# Designing a minibinder against CcmK4

The target is the bacterial carboxysome shell protein CcmK4.

Target sequence: MSQQAIGSLETKGFPPILAAADAMVKAGRITIVSYMRAGSARFAVNIRGDVSEVKTAMDAGIEAAKNTPGGTLETWVIIPRPHENVEAVFPIGFGPEVEQYRLSAEGTGSGRR

Starting binder sequence: SNQEIIIIMIIREMREYYKNGKNSPRTRRHDLSVLRKMEKSTNYDDEVKEEIREAIRFFEERQ

Backbone model:
Amino acid sequence: MSQQAIGSLETKGFPPILAAADAMVKAGRITIVSYMRAGSARFAVNIRGDVSEVKTAMDAGIEAAKNTPGGTLETWVIIPRPHENVEAVFPIGFGPEVEQYRLSAEGTGSGRR
Amino acid sequence: SNQEIIIIMIIREMREYYKNGKNSPRTRRHDLSVLRKMEKSTNYDDEVKEEIREAIRFFEERQ
């Protein structure tokens, strides 16, 4: 069982979180493991992958969020070797509210429009 | 792809947030700006590109 790095990035406003997600998926081989709404127009994207890919993706996401008006970069963290306790509480998966968007996106290629 | 799914999910949440009256006119302008920048990208699959175009139309129609 390999231990993967964790990255987390939180913004206020949709423009910076969308720009950050776009930049992260372009910059590194990472998996976005959760997207969540924290209320008060605060949004977080959480990623996992090899430590070098997570660092590269997070650097790109941070820069994109900083350079995108319509909100603010609130916080970010990179955990290269997350401890078991961090893994247990780290948000992983897509909650019911966003799961519907995931299933719809996956089903687009199988069904008629 | 998983990357495409995440982008679509964020865009759909963005539209739902607007429908619920959580946006201001100032926020809408910036929502459009980021979507238009992404539309110019050529690295997304056609399905993601269409989702971006749909979102741009959605916000333009609502001023």

All structures and effects on binding described here are computed estimates, and none has been tested experimentally.

## Design 1: valine 34 to leucine

Problem: Is valine 34 to leucine, in the binder's second helix, an upgrade?

Solution: No, a predicted downgrade. Val34 rests against the target's Pro15 and Ala19. Leucine keeps both and reaches Leu18, but the binder's Met9 and Arg12 lose contacts elsewhere. The larger side chain may disturb how the helices sit. The starting design remains the running best.

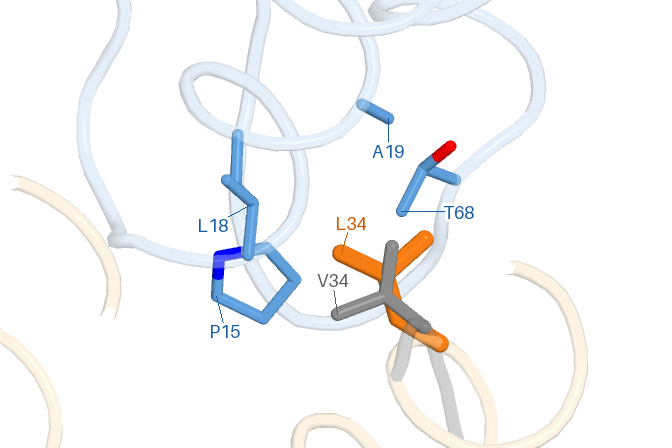
Valine 34 to leucine, with the old side chain gray, the new one orange, and target Pro15, Leu18, Ala19 and Thr68 blue. Dashes in these pictures mark polar contacts in a single prediction; only those that persist from model to model count as bonds in the text.

## Design 2: methionine 14 to threonine

Problem: Which tag fits methionine 14 to threonine, in the binder's first helix: better, worse or tie?

Solution: Worse, by prediction. Met14 spans the target's Phe14 and Leu18, while threonine reaches only Phe14. The binder's Ile11 also loses Leu18, so a short, polar side chain probably leaves this hydrophobic patch poorly covered.

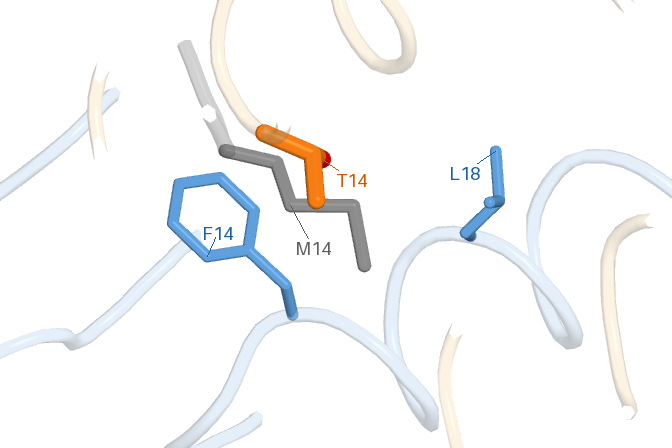
Methionine 14 to threonine, beside target Phe14 and Leu18.

## Design 3: tyrosine 17 to glutamate

Problem: Does tyrosine 17 to glutamate, in the first helix, give a better, worse or equivalent binder?

Solution: Equivalent, in the model. Tyr17 lies against the target's Phe14, Arg37 and Ala41 and hydrogen-bonds to the Ala41 backbone. Glutamate keeps Phe14, gives up Ala41 and forms a salt bridge with Arg37. The exchange seems about even, and tyrosine stays.

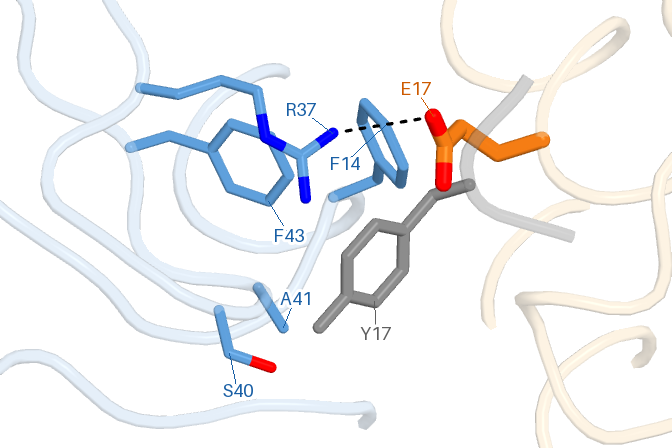
Tyrosine 17 to glutamate, near target Phe14, Arg37, Ala41 and Phe43.

## Design 4: methionine 38 to histidine

Problem: Is methionine 38 to histidine, in the second helix, an upgrade?

Solution: No, a large predicted downgrade. Met38 touches the target's Leu18 and Asp22. With histidine, the binder cannot be placed reliably, so its contacts are unknown. A rigid, polar ring may fit badly against Leu18.

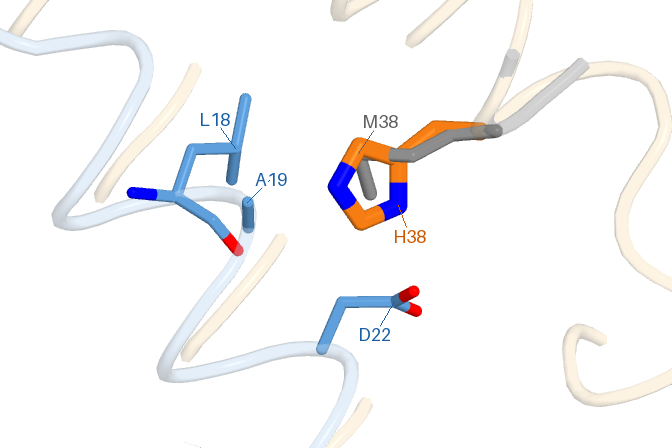
Methionine 38 to histidine, overlaid on the earlier pose, with target Leu18, Ala19 and Asp22.

## Design 5: asparagine 43 to aspartate

Problem: How would you tag asparagine 43 to aspartate, in a binder loop: better, worse or tie?

Solution: The predicted tag is worse. Asn43 leans on the target's Lys26. Aspartate could in principle pair with that positive charge, yet it makes no lasting contact with the target. A nearby opposite charge does not guarantee a salt bridge.

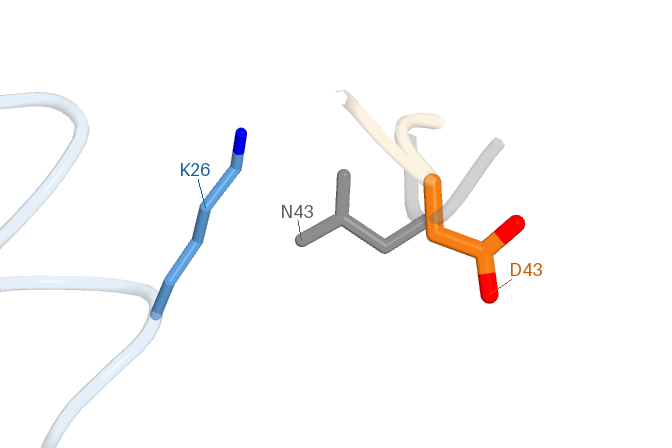
Asparagine 43 to aspartate, near target Lys26.

## Design 6: methionine 14 to phenylalanine

Problem: Evaluate methionine 14 to phenylalanine in the first helix: better binder, worse binder or equivalent?

Solution: A far worse binder is predicted. Methionine's contacts with the target's Phe14 and Leu18 give way to an uncertain binding position. Phenylalanine is hydrophobic too, but its broad ring may not fit where a flexible chain does.

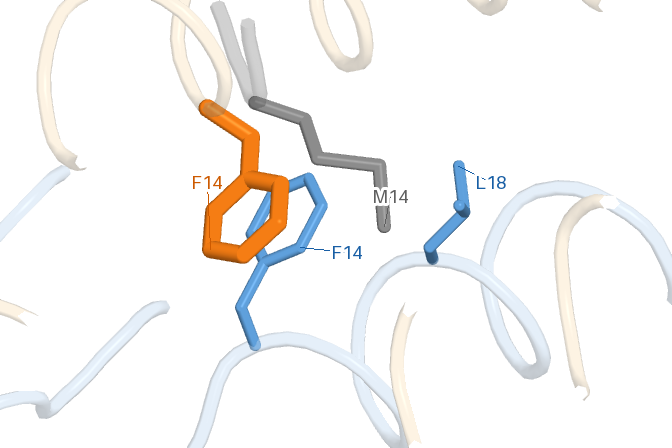
Methionine 14 to phenylalanine, beside target Phe14 and Leu18.

## Design 7: glutamate 13 to aspartate

Problem: Is glutamate 13 to aspartate, in the first helix, an upgrade?

Solution: Yes, a predicted upgrade. Glu13 simply rests on the target's Phe14 and Tyr35. Aspartate keeps both, adds Val98 and Tyr101, hydrogen-bonds to Tyr35 and forms a salt bridge with Arg37. One fewer carbon apparently puts the same charge in a more useful place. This design becomes the running best.

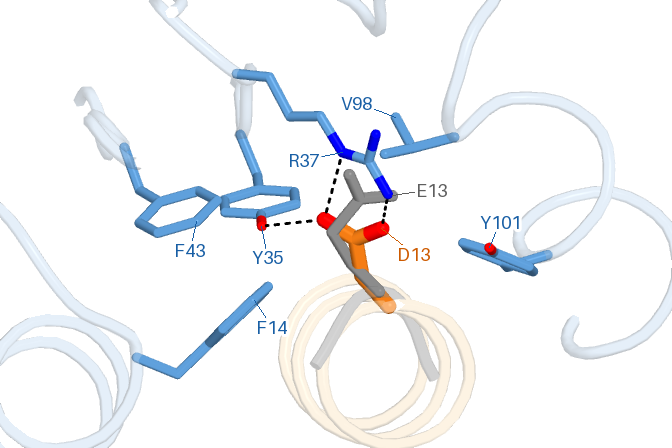
Glutamate 13 to aspartate, among target Phe14, Tyr35, Arg37, Val98 and Tyr101.

## Design 8: arginine 12 to aspartate

Problem: Better, worse or tie: which tag goes on arginine 12 to aspartate, in the first helix?

Solution: Worse, by a wide predicted margin. Arg12 lies along the target's Tyr101 and hydrogen-bonds to Ser104. Aspartate holds neither, and the binder shifts. It lacks arginine's reach and hydrogen-bond donors, and the charge reversal may add to the cost.

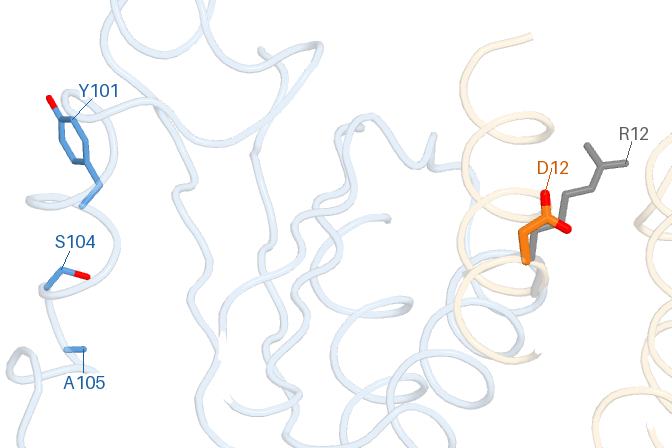
Arginine 12 to aspartate, near target Tyr101, Ser104 and Ala105.

## Design 9: arginine 12 to glutamine

Problem: Does arginine 12 to glutamine make the binder better, worse or equivalent?

Solution: A worse binder, the model suggests, though less so than with aspartate. Glutamine also loses the target's Tyr101 and Ser104, and the binder again moves. Since a neutral residue suffers too, arginine's own contacts probably matter. Arg12 stays.

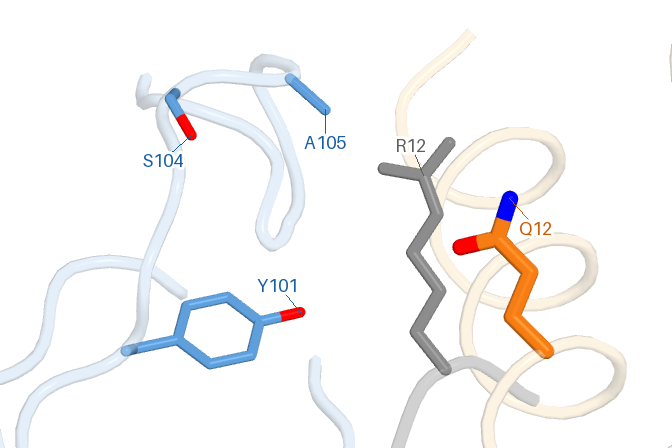
Arginine 12 to glutamine, near target Tyr101, Ser104 and Ala105.

## Design 10: methionine 38 to valine

Problem: Is methionine 38 to valine, in the second helix, an upgrade?

Solution: Yes, it is predicted to be an upgrade. Valine retains methionine's contacts with the target's Leu18 and Asp22. Meanwhile, the binder's Ile6 gains target Tyr35 and Val45, and its Ile7 gains Leu18. A compact, nonpolar side chain may let the binder settle more snugly, which histidine's ring would not allow. Val38 joins Asp13 in the running best.

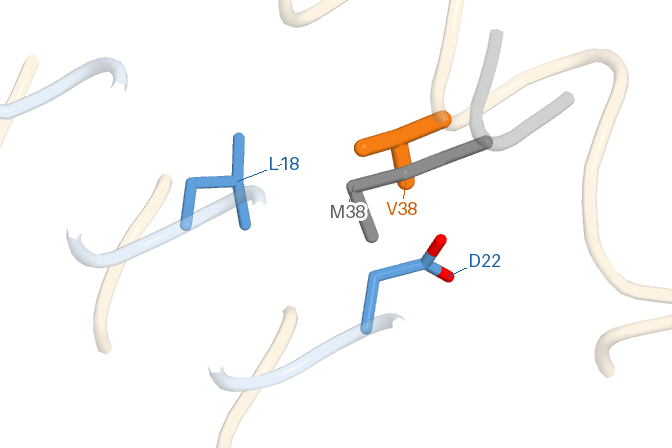
Methionine 38 to valine, against target Leu18 and Asp22.

## Design 11: valine 34 to arginine

Problem: Tag valine 34 to arginine, in the second helix: better, worse or tie?

Solution: Far worse, by prediction. Val34 now nestles among the target's Pro15, Leu18, Ala19 and Thr68. With arginine, no dependable binding position emerges. Together with the leucine result, this suggests limited room, and a charge would suit these mostly nonpolar neighbors poorly.

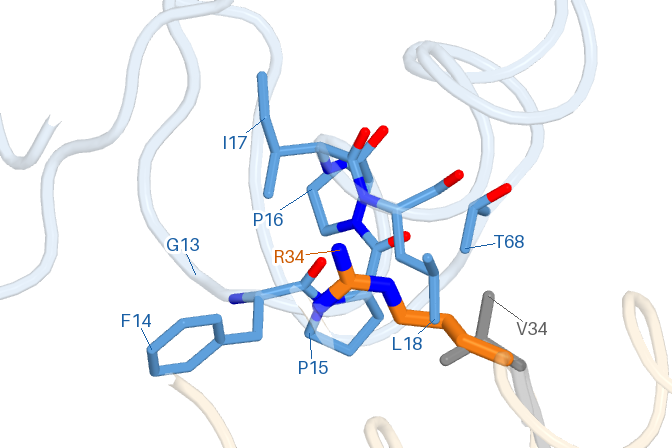
Valine 34 to arginine, overlaid on the earlier pose, near target Phe14, Pro15, Leu18 and Thr68.

## Design 12: methionine 14 to alanine

Problem: Evaluate methionine 14 to alanine in the first helix: better, worse or equivalent?

Solution: A worse binder is expected. Like threonine, alanine touches the target's Phe14 but loses Leu18. The binder's Tyr17 also leaves target Phe14 and Phe43. Methionine seems to supply length without the bulk of a ring.

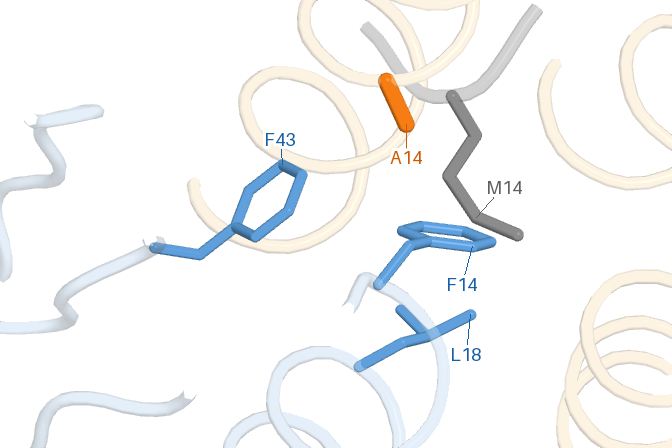
Methionine 14 to alanine, near target Phe14, Leu18 and Phe43.

## Design 13: serine 41 to glutamine

Problem: Is serine 41 to glutamine, in a binder loop, an upgrade?

Solution: No, more of a predicted sidegrade. Ser41 hydrogen-bonds to the target's Asp22, whereas glutamine only grazes Lys26. That bond may contribute little, perhaps because water can replace it. Serine stays.

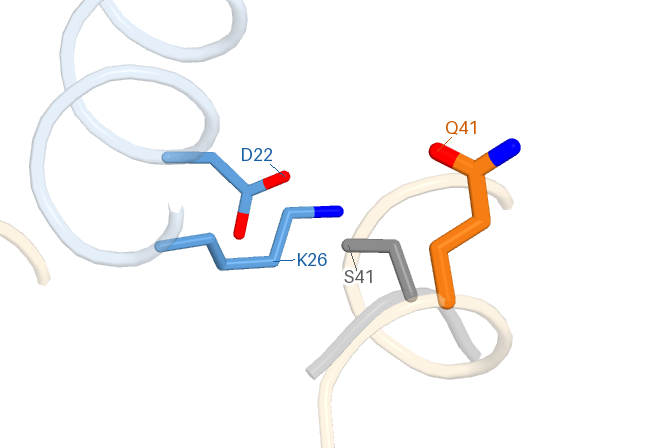
Serine 41 to glutamine, near target Asp22 and Lys26.

## Design 14: isoleucine 10 to threonine

Problem: Which tag suits isoleucine 10 to threonine, in the first helix: better, worse or tie?

Solution: Worse, in the model. Both residues touch the target's Leu18 and Tyr35, but threonine probably covers them less well and brings a hydroxyl into a greasy site. The binder's Arg12 also loses its hydrogen bond to target Ser104.

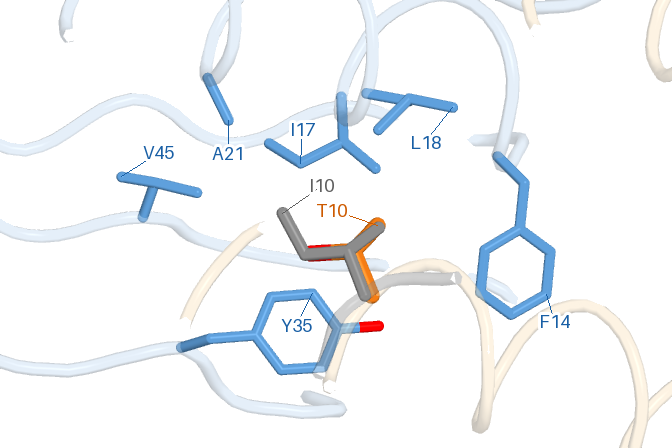
Isoleucine 10 to threonine, among target Phe14, Leu18, Tyr35 and Val45.

## Design 15: serine 41 to aspartate

Problem: Does serine 41 to aspartate, in the loop, give a better, worse or equivalent binder?

Solution: The prediction is equivalent. Serine's hydrogen bond to the target's Asp22 is traded for a salt bridge with Lys26. Charge pairs exposed to water often add little, which may apply here. The running best is unchanged.

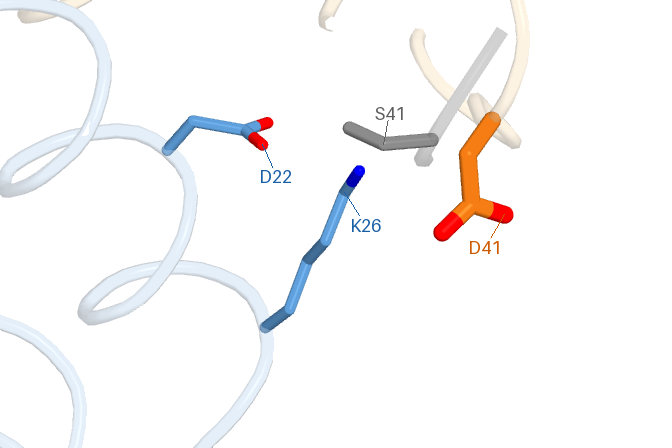
Serine 41 to aspartate, near target Asp22 and Lys26.

## Design 16: glutamine 3 to serine

Problem: Is glutamine 3 to serine, near the start of the first helix, an upgrade?

Solution: Yes, a computed upgrade. Gln3 touches the target's Val25 and hydrogen-bonds to the Ile30 backbone. Serine instead rests on target Ile32 and bonds to its backbone, and the binder's Asn2 bonds there too. The smaller residue may bring the helix tip closer to this strand, outweighing contacts lost by binder Ile6 and Ile7. Ser3 enters the running best.

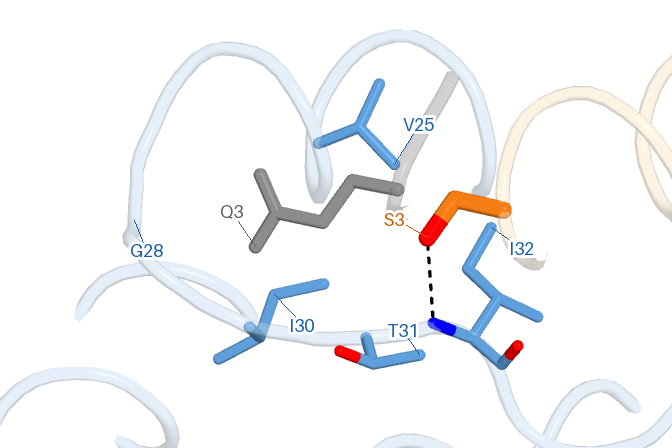
Glutamine 3 to serine, beside target Val25, Ile30 and Ile32.

## Design 17: isoleucine 10 to threonine, with Ser3

Problem: With Ser3 in the binder, is isoleucine 10 to threonine tagged better, worse or tie?

Solution: Far worse, by prediction. Threonine again keeps the target's Leu18 and Tyr35, and again its smaller nonpolar surface is a likely weakness. The binder's Ser41 loses its bond to target Lys26, but the contacts do not clearly explain the steeper drop.

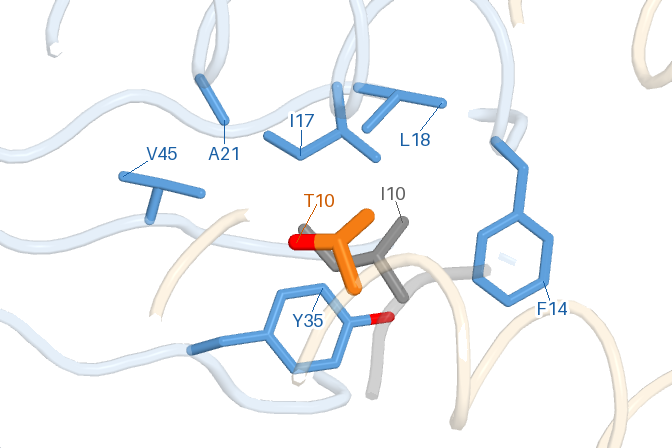
Isoleucine 10 to threonine in the Ser3 design, among target Phe14, Leu18, Tyr35 and Val45.

## Design 18: leucine 35 to isoleucine

Problem: Evaluate leucine 35 to isoleucine in the second helix: better, worse or equivalent?

Solution: Equivalent binding is predicted. Leu35 presses on the target's Leu18, which isoleucine only brushes. This contact appears secondary, perhaps because several other binder residues cover Leu18. Leucine stays.

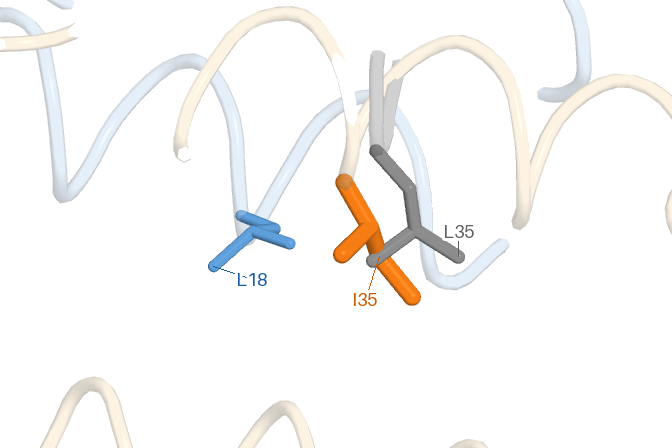
Leucine 35 to isoleucine, near target Leu18.

## Design 19: serine 41 to alanine

Problem: Is serine 41 to alanine, in the loop, an upgrade?

Solution: No, a sidegrade in the model. Ser41 now hydrogen-bonds to both Asp22 and Lys26 of the target, and alanine scarcely meets either. As with glutamine and aspartate, serine's bonds seem dispensable. The running best is unchanged.

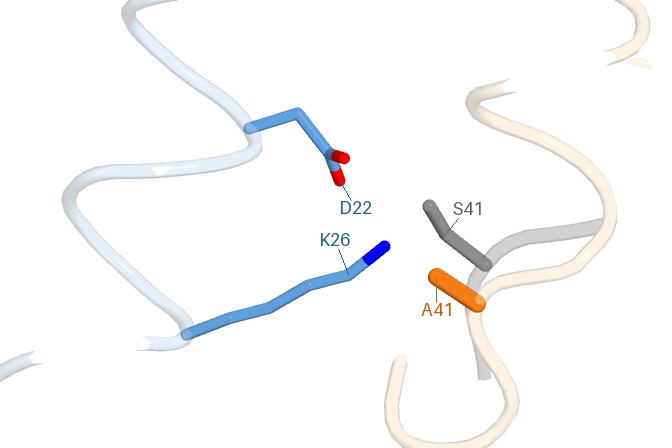
Serine 41 to alanine, near target Asp22 and Lys26.

## The overall best design

Design 16 is the overall best, carrying three mutations: glutamate 13 to aspartate, methionine 38 to valine and glutamine 3 to serine. It is predicted to bind far better than the starting design, and its interface is modeled with confidence.

Final binder sequence: SNSEIIIIMIIRDMREYYKNGKNSPRTRRHDLSVLRKVEKSTNYDDEVKEEIREAIRFFEERQ

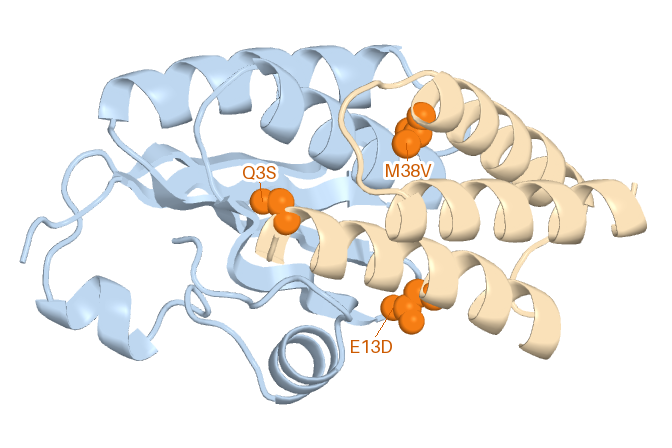
The final complex, with the target pale blue, the binder pale orange and the mutated side chains as orange spheres.

## What CcmK4 wants from a binder

The predictions favor well-fitted hydrophobic side chains over the target's Phe14, Pro15, Leu18 and Tyr35. On the binder, that means isoleucine at 10, flexible methionine at 14 and compact valines at 34 and 38.

Around this core, they favor precisely placed polar groups. Binder Asp13 meets target Tyr35 and Arg37, and binder Ser3 meets the backbone of target Ile32. Arginine is preferred at binder position 12 and asparagine at 43, although neither makes a clear contact in the final model. Binder positions 17, 35 and 41 tolerate the substitutions tried, with no predicted gain from new salt bridges at 17 or 41.

The predictions argue against rings at binder positions 14 and 38, short side chains at 14, larger ones at 34, threonine at 10, and aspartate at 12 or 43.